The starting design was a 79-residue minibinder that lay against its target, the molybdopterin synthase sulfur carrier subunit from Dictyosteliales, mainly through its third helix and a long loop. Every statement about binding here rests on a calculated assessment of a modelled interface, so neither structures nor outcomes were measured.

Target sequence: MSNQFKILLFAKVKEVIGKDSIFIDLPLDESTSFNLIRKLKHIYPQISSTLEVSLLAVNQEYISRDQDIKINSNDEIAIIPPVSGG

Starting binder sequence: NRLKELRKELEKLVKEAAKIVKRREAEAAAAGKSASRILFPSSFGSLREKDLRKYIESLSEKSVEDYIEILEWYVRRNQ

Predicted structure:
């Protein structure tokens, strides 16, 4: 059994992947923010470096990359890389 | 003129987002909670209006477009 997560993409991540959003499946017992990031790096290695410097947002709250949290299939998840300008 | 119009749109969105952040900060304070997890486009949040316009004018057209997409998502989801 697995959860499917819709991941909204912006800026550099959207540009590299070429989509506004993607879908990621995680097993029910592995539906956490750390496992989500790990799977994103596995499926899309081309964004790994950008992902390291990106904000993870769950239901429009910043989630620390140091904190592993449980995520649910109805959560809105977004990857927000730094916007170029510096 | 496209860049000029995009800059106006971005400034409008920043002001709308700032109102939402202020509301969410007040809600967190009333609940005895920290505001540290409130997603906020931090580059813009504390800038005075003249500083905001100067910062927006320093951005490339691509960066303005990227910020607009992020802020549109934020504003629409927090109405």
């Amino acid at each position: 059994m697995s959860n499917q997560f819709k991941i909204l993409l912006f800026a550099k991540v959207k540009e590299v992947i070429g989509k506004d959003s993607i879908f990621i499946d995680l097993p029910l017992d592995e539906s956490t923010s750390f496992n989500l990031i790990r799977k994103l790096k596995h499926i899309y290695p081309q964004i790994s470096s950008t992902l390291e410097v990106s904000l993870l947002a769950v239901n429009q709250e910043y989630i620390s990359r140091d904190q592993d949290i449980k995520i649910n299939s109805n959560d809105e998840i977004a990857i927000i890389p730094p916007v170029s300008g510096g | 003129n496209r860049l000029k119009e995009l800059r106006k749109e971005l400034e409008k969105l920043v002001k709308e987002a700032a109102k939402i952040v202020k509301r969410r900060e007040a809600e967190a304070a009333a609940a005895g909670k920290s505001a540290s997890r409130i997603l906020f486009p931090s580059s813009f949040g504390s800038l005075r209006e003249k500083d905001l316009r100067k910062y927006i004018e320093s951005l490339s057209e691509k960066s303005v477009e990227d910020y607009i997409e992020i802020l549109e998502w934020y504003v629409r989801r927090n109405q």

On the third helix, Trp73 covered the target's Leu8, Phe10, Ala78 and Ile80 and touched its Gln60 and Glu76. Binder residues Glu69 and Arg77 formed salt bridges with target Lys14 and Glu76, respectively, while Ser63, Asp66 and Tyr67 lay by the target's tail, around Val83 and Ser84. The binder's Arg24, together with Arg37 and Leu39 in the loop, met the target segment from Gln60 to Tyr62.

The binder was first changed by R37I, L39F, R77Y and N78V, and the predicted consequence was impaired binding. Ile37 lost the arginine's hydrogen bonds to the target's Tyr62 backbone and Gln67, and Phe39 rested on Tyr62 instead of Gln60, Glu61 and Ile80. Tyr77 could not maintain the salt bridge to target Glu76, nor Val78 the hydrogen bond to Gln60. The loss of these polar links probably outweighed a new bond from the binder's Tyr74 backbone to Gln60, although no single change could be blamed.

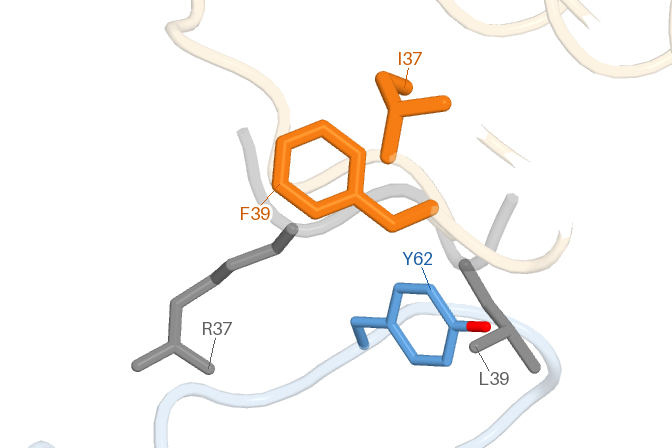
L39F and R37I beside target Tyr62, with the old binder laid onto the new pose, old side chains in gray, new ones in orange and target residues in blue. Dashes in these pictures mark polar contacts in a single prediction; the discussion ignores those that don't recur across predictions.

The mutant combining R37N, I38L, E69D and Y74I was predicted to grip the target more tightly. Asn37 kept the backbone bond to target Tyr62 without the link to Gln67, and the binder's Phe40 gained a backbone bond to that same tyrosine. Leu38 began to brush the target, and the shorter Asp69 packed against target Phe10 while still pairing with Lys14. Ile74, like the tyrosine before it, only grazed Gln60. Binder Arg24 lost its bond to the Gln60 backbone, and Ile70 its contact with target Ile80. A better-seated loop may explain the gain, but the four changes shared the credit and were carried forward together.

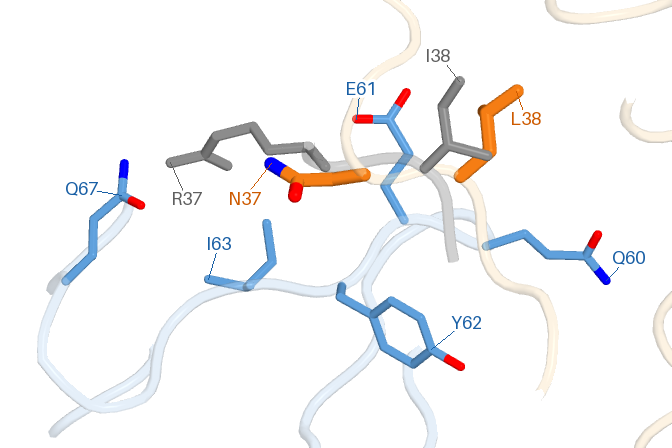
R37N and I38L near target Gln60, Glu61, Tyr62, Ile63 and Gln67.

R77K, compared with the best design so far, was predicted to reduce affinity. The lysine still packed on target Gln60 and formed a salt bridge with Glu76, so the contacts did not explain the decline. Arginine's broad, flat guanidinium group may pair with this carboxylate better than a single amino group does, and arginine was retained.

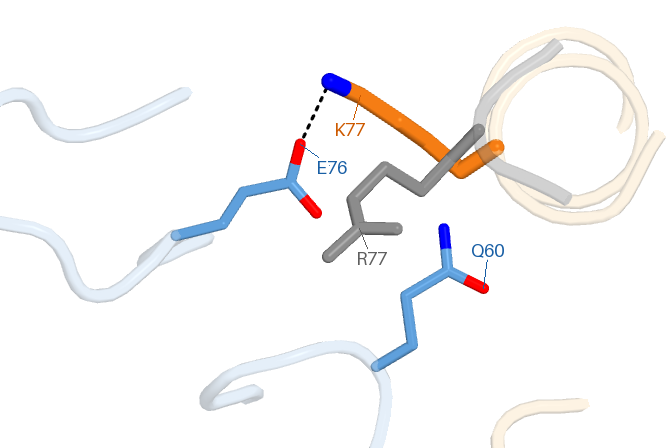
R77K beside target Gln60 and Glu76.

Under W73F, modelled binding was better. Phenylalanine kept the packing on the target's Leu8, Phe10, Gln60, Glu76 and Ala78, although the tryptophan's hydrogen bonds to Gln60 and Glu76 disappeared. Meanwhile, the binder's Leu39 gained contact with target Ala57. The smaller ring perhaps fitted this largely nonpolar patch more easily and let the loop settle alongside it. The change was adopted.

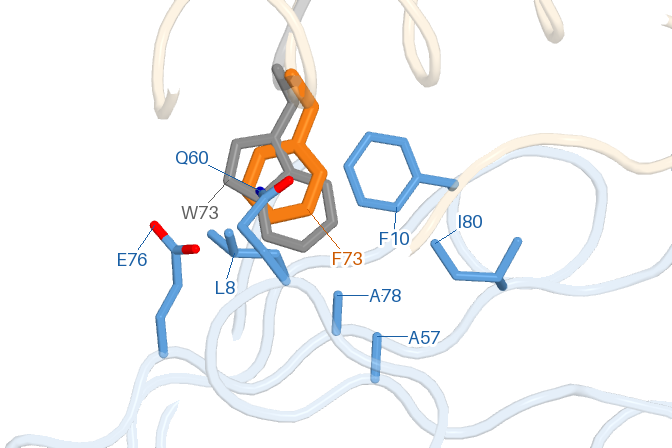
W73F among target Leu8, Phe10, Ala57, Gln60, Glu76, Ala78 and Ile80.

In the G45K mutant, predicted recognition of the target was better. Neither glycine nor lysine at this loop position made a lasting contact with the target, so any explanation was indirect. Replacing a glycine restricts the backbone and might have steadied the loop. Lys45 became part of the best design so far.

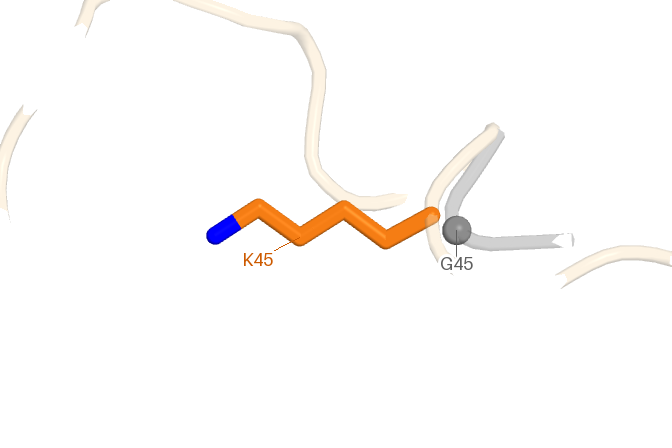
G45K, with no target residue near enough to be drawn.

When R24K, L39H, Y67S and F73W were introduced together, computed binding was greatly weakened. Lys24 lost the arginine's faint contacts, and Ser67 scarcely reached target Val83, on which the tyrosine had packed. The more polar His39 kept its backbone bond to target Gln60 and its packing on Ile80, but exchanged the packing on Ala57, Gln60 and Tyr62 for Leu55. Trp73 recovered its hydrogen bonds, and binder Tyr55 bonded to target Ser84 as Ser63 let go. In the loop, Leu38 no longer packed on target Glu61 and Phe40 lost its bond to Tyr62. Disturbance of the loop was a plausible cause, though the changes could not be separated.

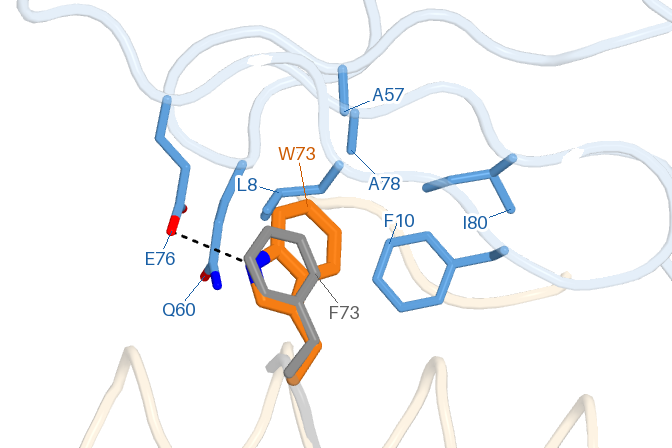
F73W, with target Leu8, Phe10, Ala57, Gln60, Glu76, Ala78 and Ile80 around it.

The binder was next changed by K62W, and a severe impairment of binding was predicted. Lys62, on the third helix, had only grazed target Glu15, and the mutant could not be placed reliably on the target. A bulky, uncharged ring may have been hard to accommodate beside that acidic residue, but without a dependable pose the cause remained uncertain.

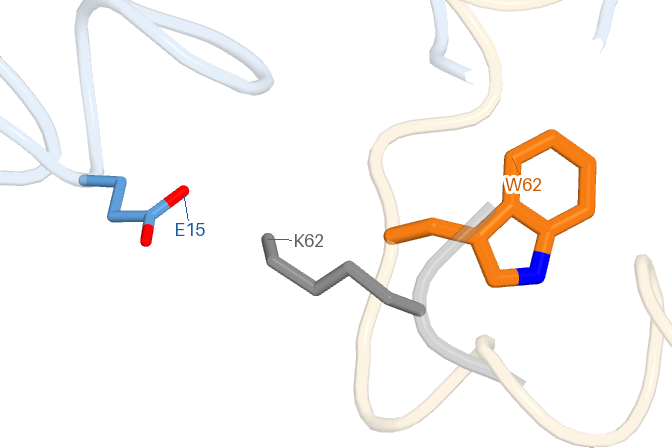
K62W near target Glu15, with the mutant laid onto the earlier design's pose.

The E27R form of the binder was expected to grip the target about as tightly as the best design so far. Neither residue at this position in the first helix engaged the target steadily, which probably explains why reversing the charge mattered so little. Binder Asn37 lost its packing on target Tyr62 without evident cost, and the change was not kept.

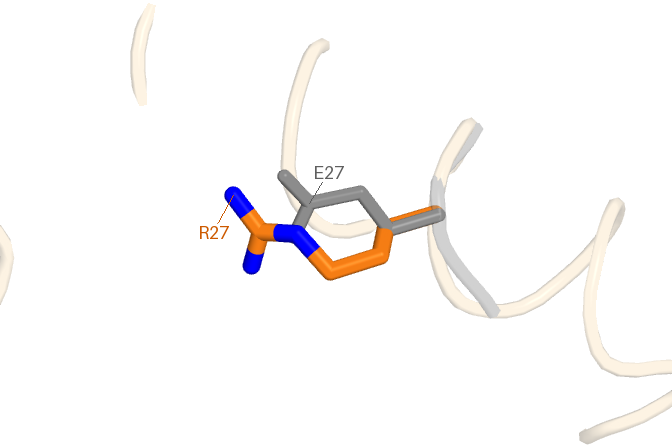
E27R, with no target residue within drawing distance.

F40I was predicted to reduce affinity sharply. Phe40 had bonded to target Tyr62 through its backbone, whereas Ile40 made no steady contact. The damage spread along the binder's loop: Asn37 and Leu39 lost their backbone bonds to Tyr62 and Gln60, respectively, and Leu38 left Glu61. Isoleucine has the same backbone atoms to offer, so the phenyl ring presumably supported the loop's shape in a way that a β-branched side chain could not.

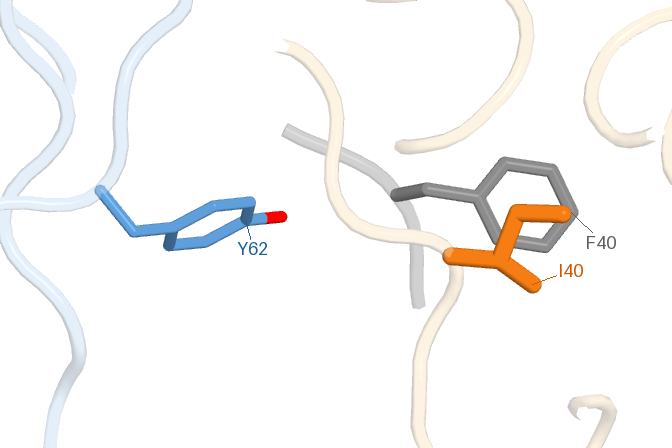
F40I beside target Tyr62.

Under S63A, predicted binding was essentially unaffected. The serine had hydrogen-bonded to the backbone of target Ser84, while alanine, which lacks the hydroxyl, only brushed Val83 and Ser84. A bond at the edge of an interface competes with water and may be worth little. With nothing gained, serine stayed.

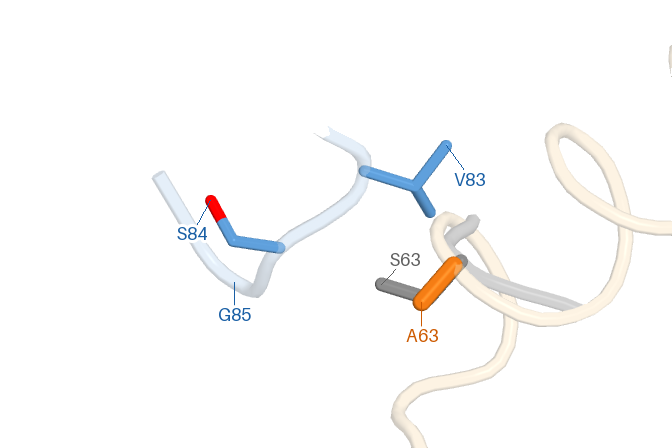
S63A beside target Val83, Ser84 and Gly85.

In the R77N mutant, modelled recognition of the target was poorer. The short, neutral asparagine still packed on target Gln60 but lost both the packing and the salt bridge with Glu76. Taken with R77K, this suggested that the position benefited from arginine's combination of reach, charge and shape, since charge alone had not sufficed.

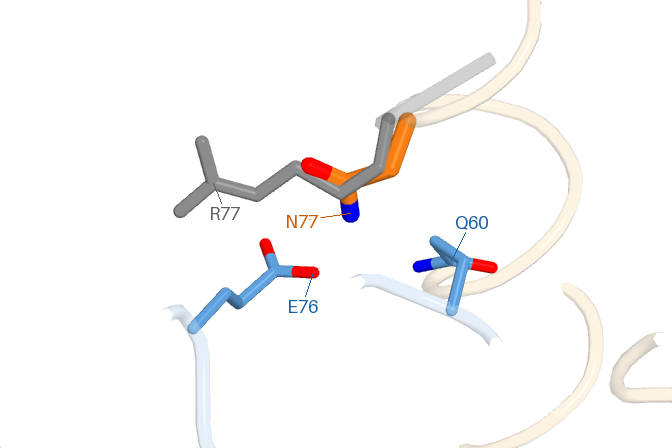
R77N near target Gln60 and Glu76.

When N37E, F40M, L59E and D69P were introduced, predicted binding was drastically weakened. No trustworthy pose emerged, so only the former contacts could be examined. Asn37 and Phe40 had held target Tyr62, Leu59 had packed on Gly85, and Asp69 had engaged Phe10 and Lys14. Proline cannot form a salt bridge and tends to break a helix, while the new glutamates added negative charge, one in place of a nonpolar contact. Any of the four changes could have contributed.

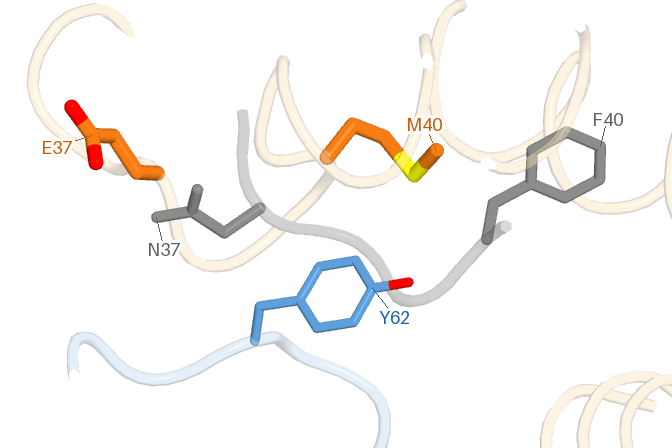
N37E and F40M near target Tyr62, with the mutant laid onto the earlier design's pose.

The binder was then changed by N78Y, for which the calculated result was a large loss of binding. Tyrosine still packed on target Gln60 but lacked the asparagine's hydrogen bond to it. Elsewhere in the binder, Asn37 lost its packing and Phe40 its backbone bond with target Tyr62, and Leu38 lost Glu61. A small amide evidently suited this site better than a large ring, possibly because it steadied the target segment on which the loop rested.

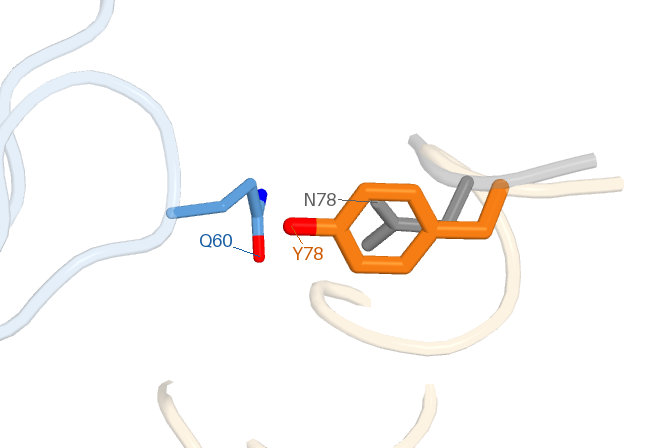
N78Y beside target Gln60.

The L39Y form of the binder was predicted to grip the target far less tightly. Leucine had packed on the target's Ala57, Gln60, Tyr62 and Ile80 and paired its backbone with Gln60. Tyrosine touched only Leu55 and Ile80, and its neighbours Leu38 and Phe40 again lost hold of Glu61 and Tyr62. The similar shift with histidine suggested that a rigid ring fitted poorly where leucine had lain.

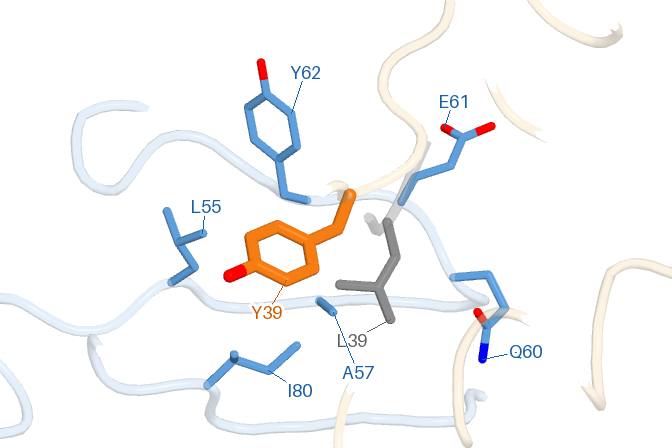
L39Y among target Leu55, Ala57, Gln60, Glu61, Tyr62 and Ile80.

The combination of N37Q, S43Y, F73W and R77S was predicted to reduce affinity greatly. Gln37 packed on target Tyr62 without the backbone bond, and position 43 remained out of contact. Trp73 reached target Ala57 and Ile80 and bonded to Glu76, but Ser77 lost the salt bridge to that glutamate. Binder Leu38 left Glu61, while Leu39 left Ala57 and switched its backbone bond from Gln60 to Tyr62. The larger ring may have displaced the leucine, although its effect was not isolated here.

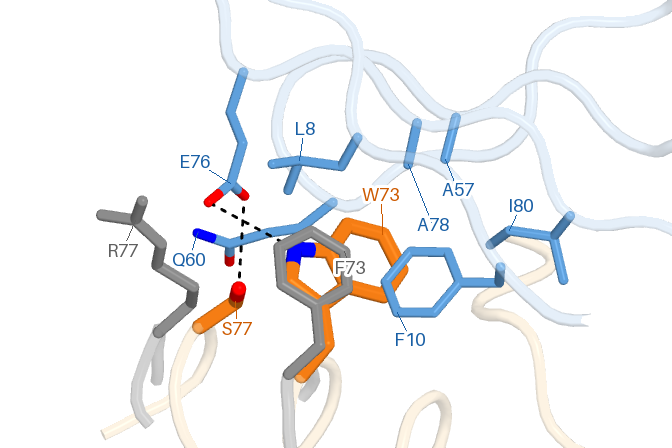
F73W and R77S, with target Leu8, Phe10, Ala57, Gln60, Glu76, Ala78 and Ile80.

Under K33R, computed binding was about the same. Both side chains are long and positively charged, and neither made steady contact with the target from this loop position. The change was not adopted.

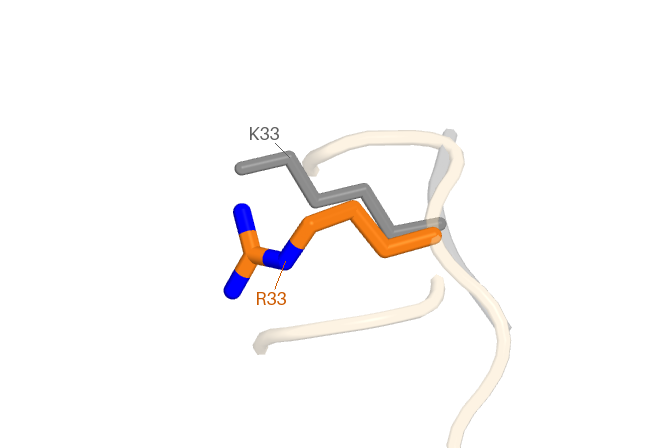
K33R, with no target residue close enough to be shown.

The best design overall carried R37N, I38L, G45K, E69D, W73F and Y74I. It was predicted to bind far better than the starting design, and its interface was modelled with confidence.

Final binder sequence: NRLKELRKELEKLVKEAAKIVKRREAEAAAAGKSASNLLFPSSFKSLREKDLRKYIESLSEKSVEDYIDILEFIVRRNQ

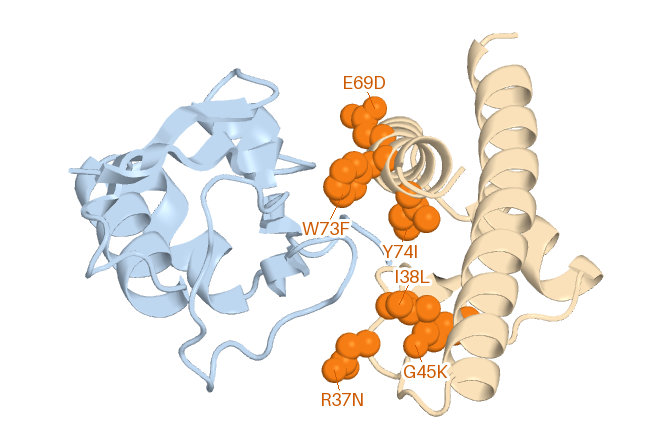
The whole final complex, with the target in pale blue, the binder in pale orange and side chains that differ from the start as orange spheres.

The predictions favored a binder whose loop, from Asn37 to Phe40, was held by backbone hydrogen bonds against the target's Gln60 to Tyr62, with leucine at position 39 and phenylalanine at 40. On the third helix, they preferred phenylalanine to tryptophan at 73, over target Leu8, Phe10 and Ala78, and arginine at 77, facing Glu76. The small amide of Asn78 suited target Gln60. Binder Asp69 against Lys14 and Tyr67 against Val83 belonged to the favored interface but were never tested alone. Away from the target, lysine was preferred to glycine at 45, while positions 27 and 33 tolerated the changes tried, as did 63 at the rim.

The changes to avoid, by these predictions, were rings at 39, isoleucine at 40, bulky aromatics at 62 or 78, and replacement of Arg77. Extra contacts were no guarantee of improvement: binder Ile70 regained target Ile80 in several of the poorest mutants, each of which had also loosened the loop's hold on the segment from Gln60 to Tyr62.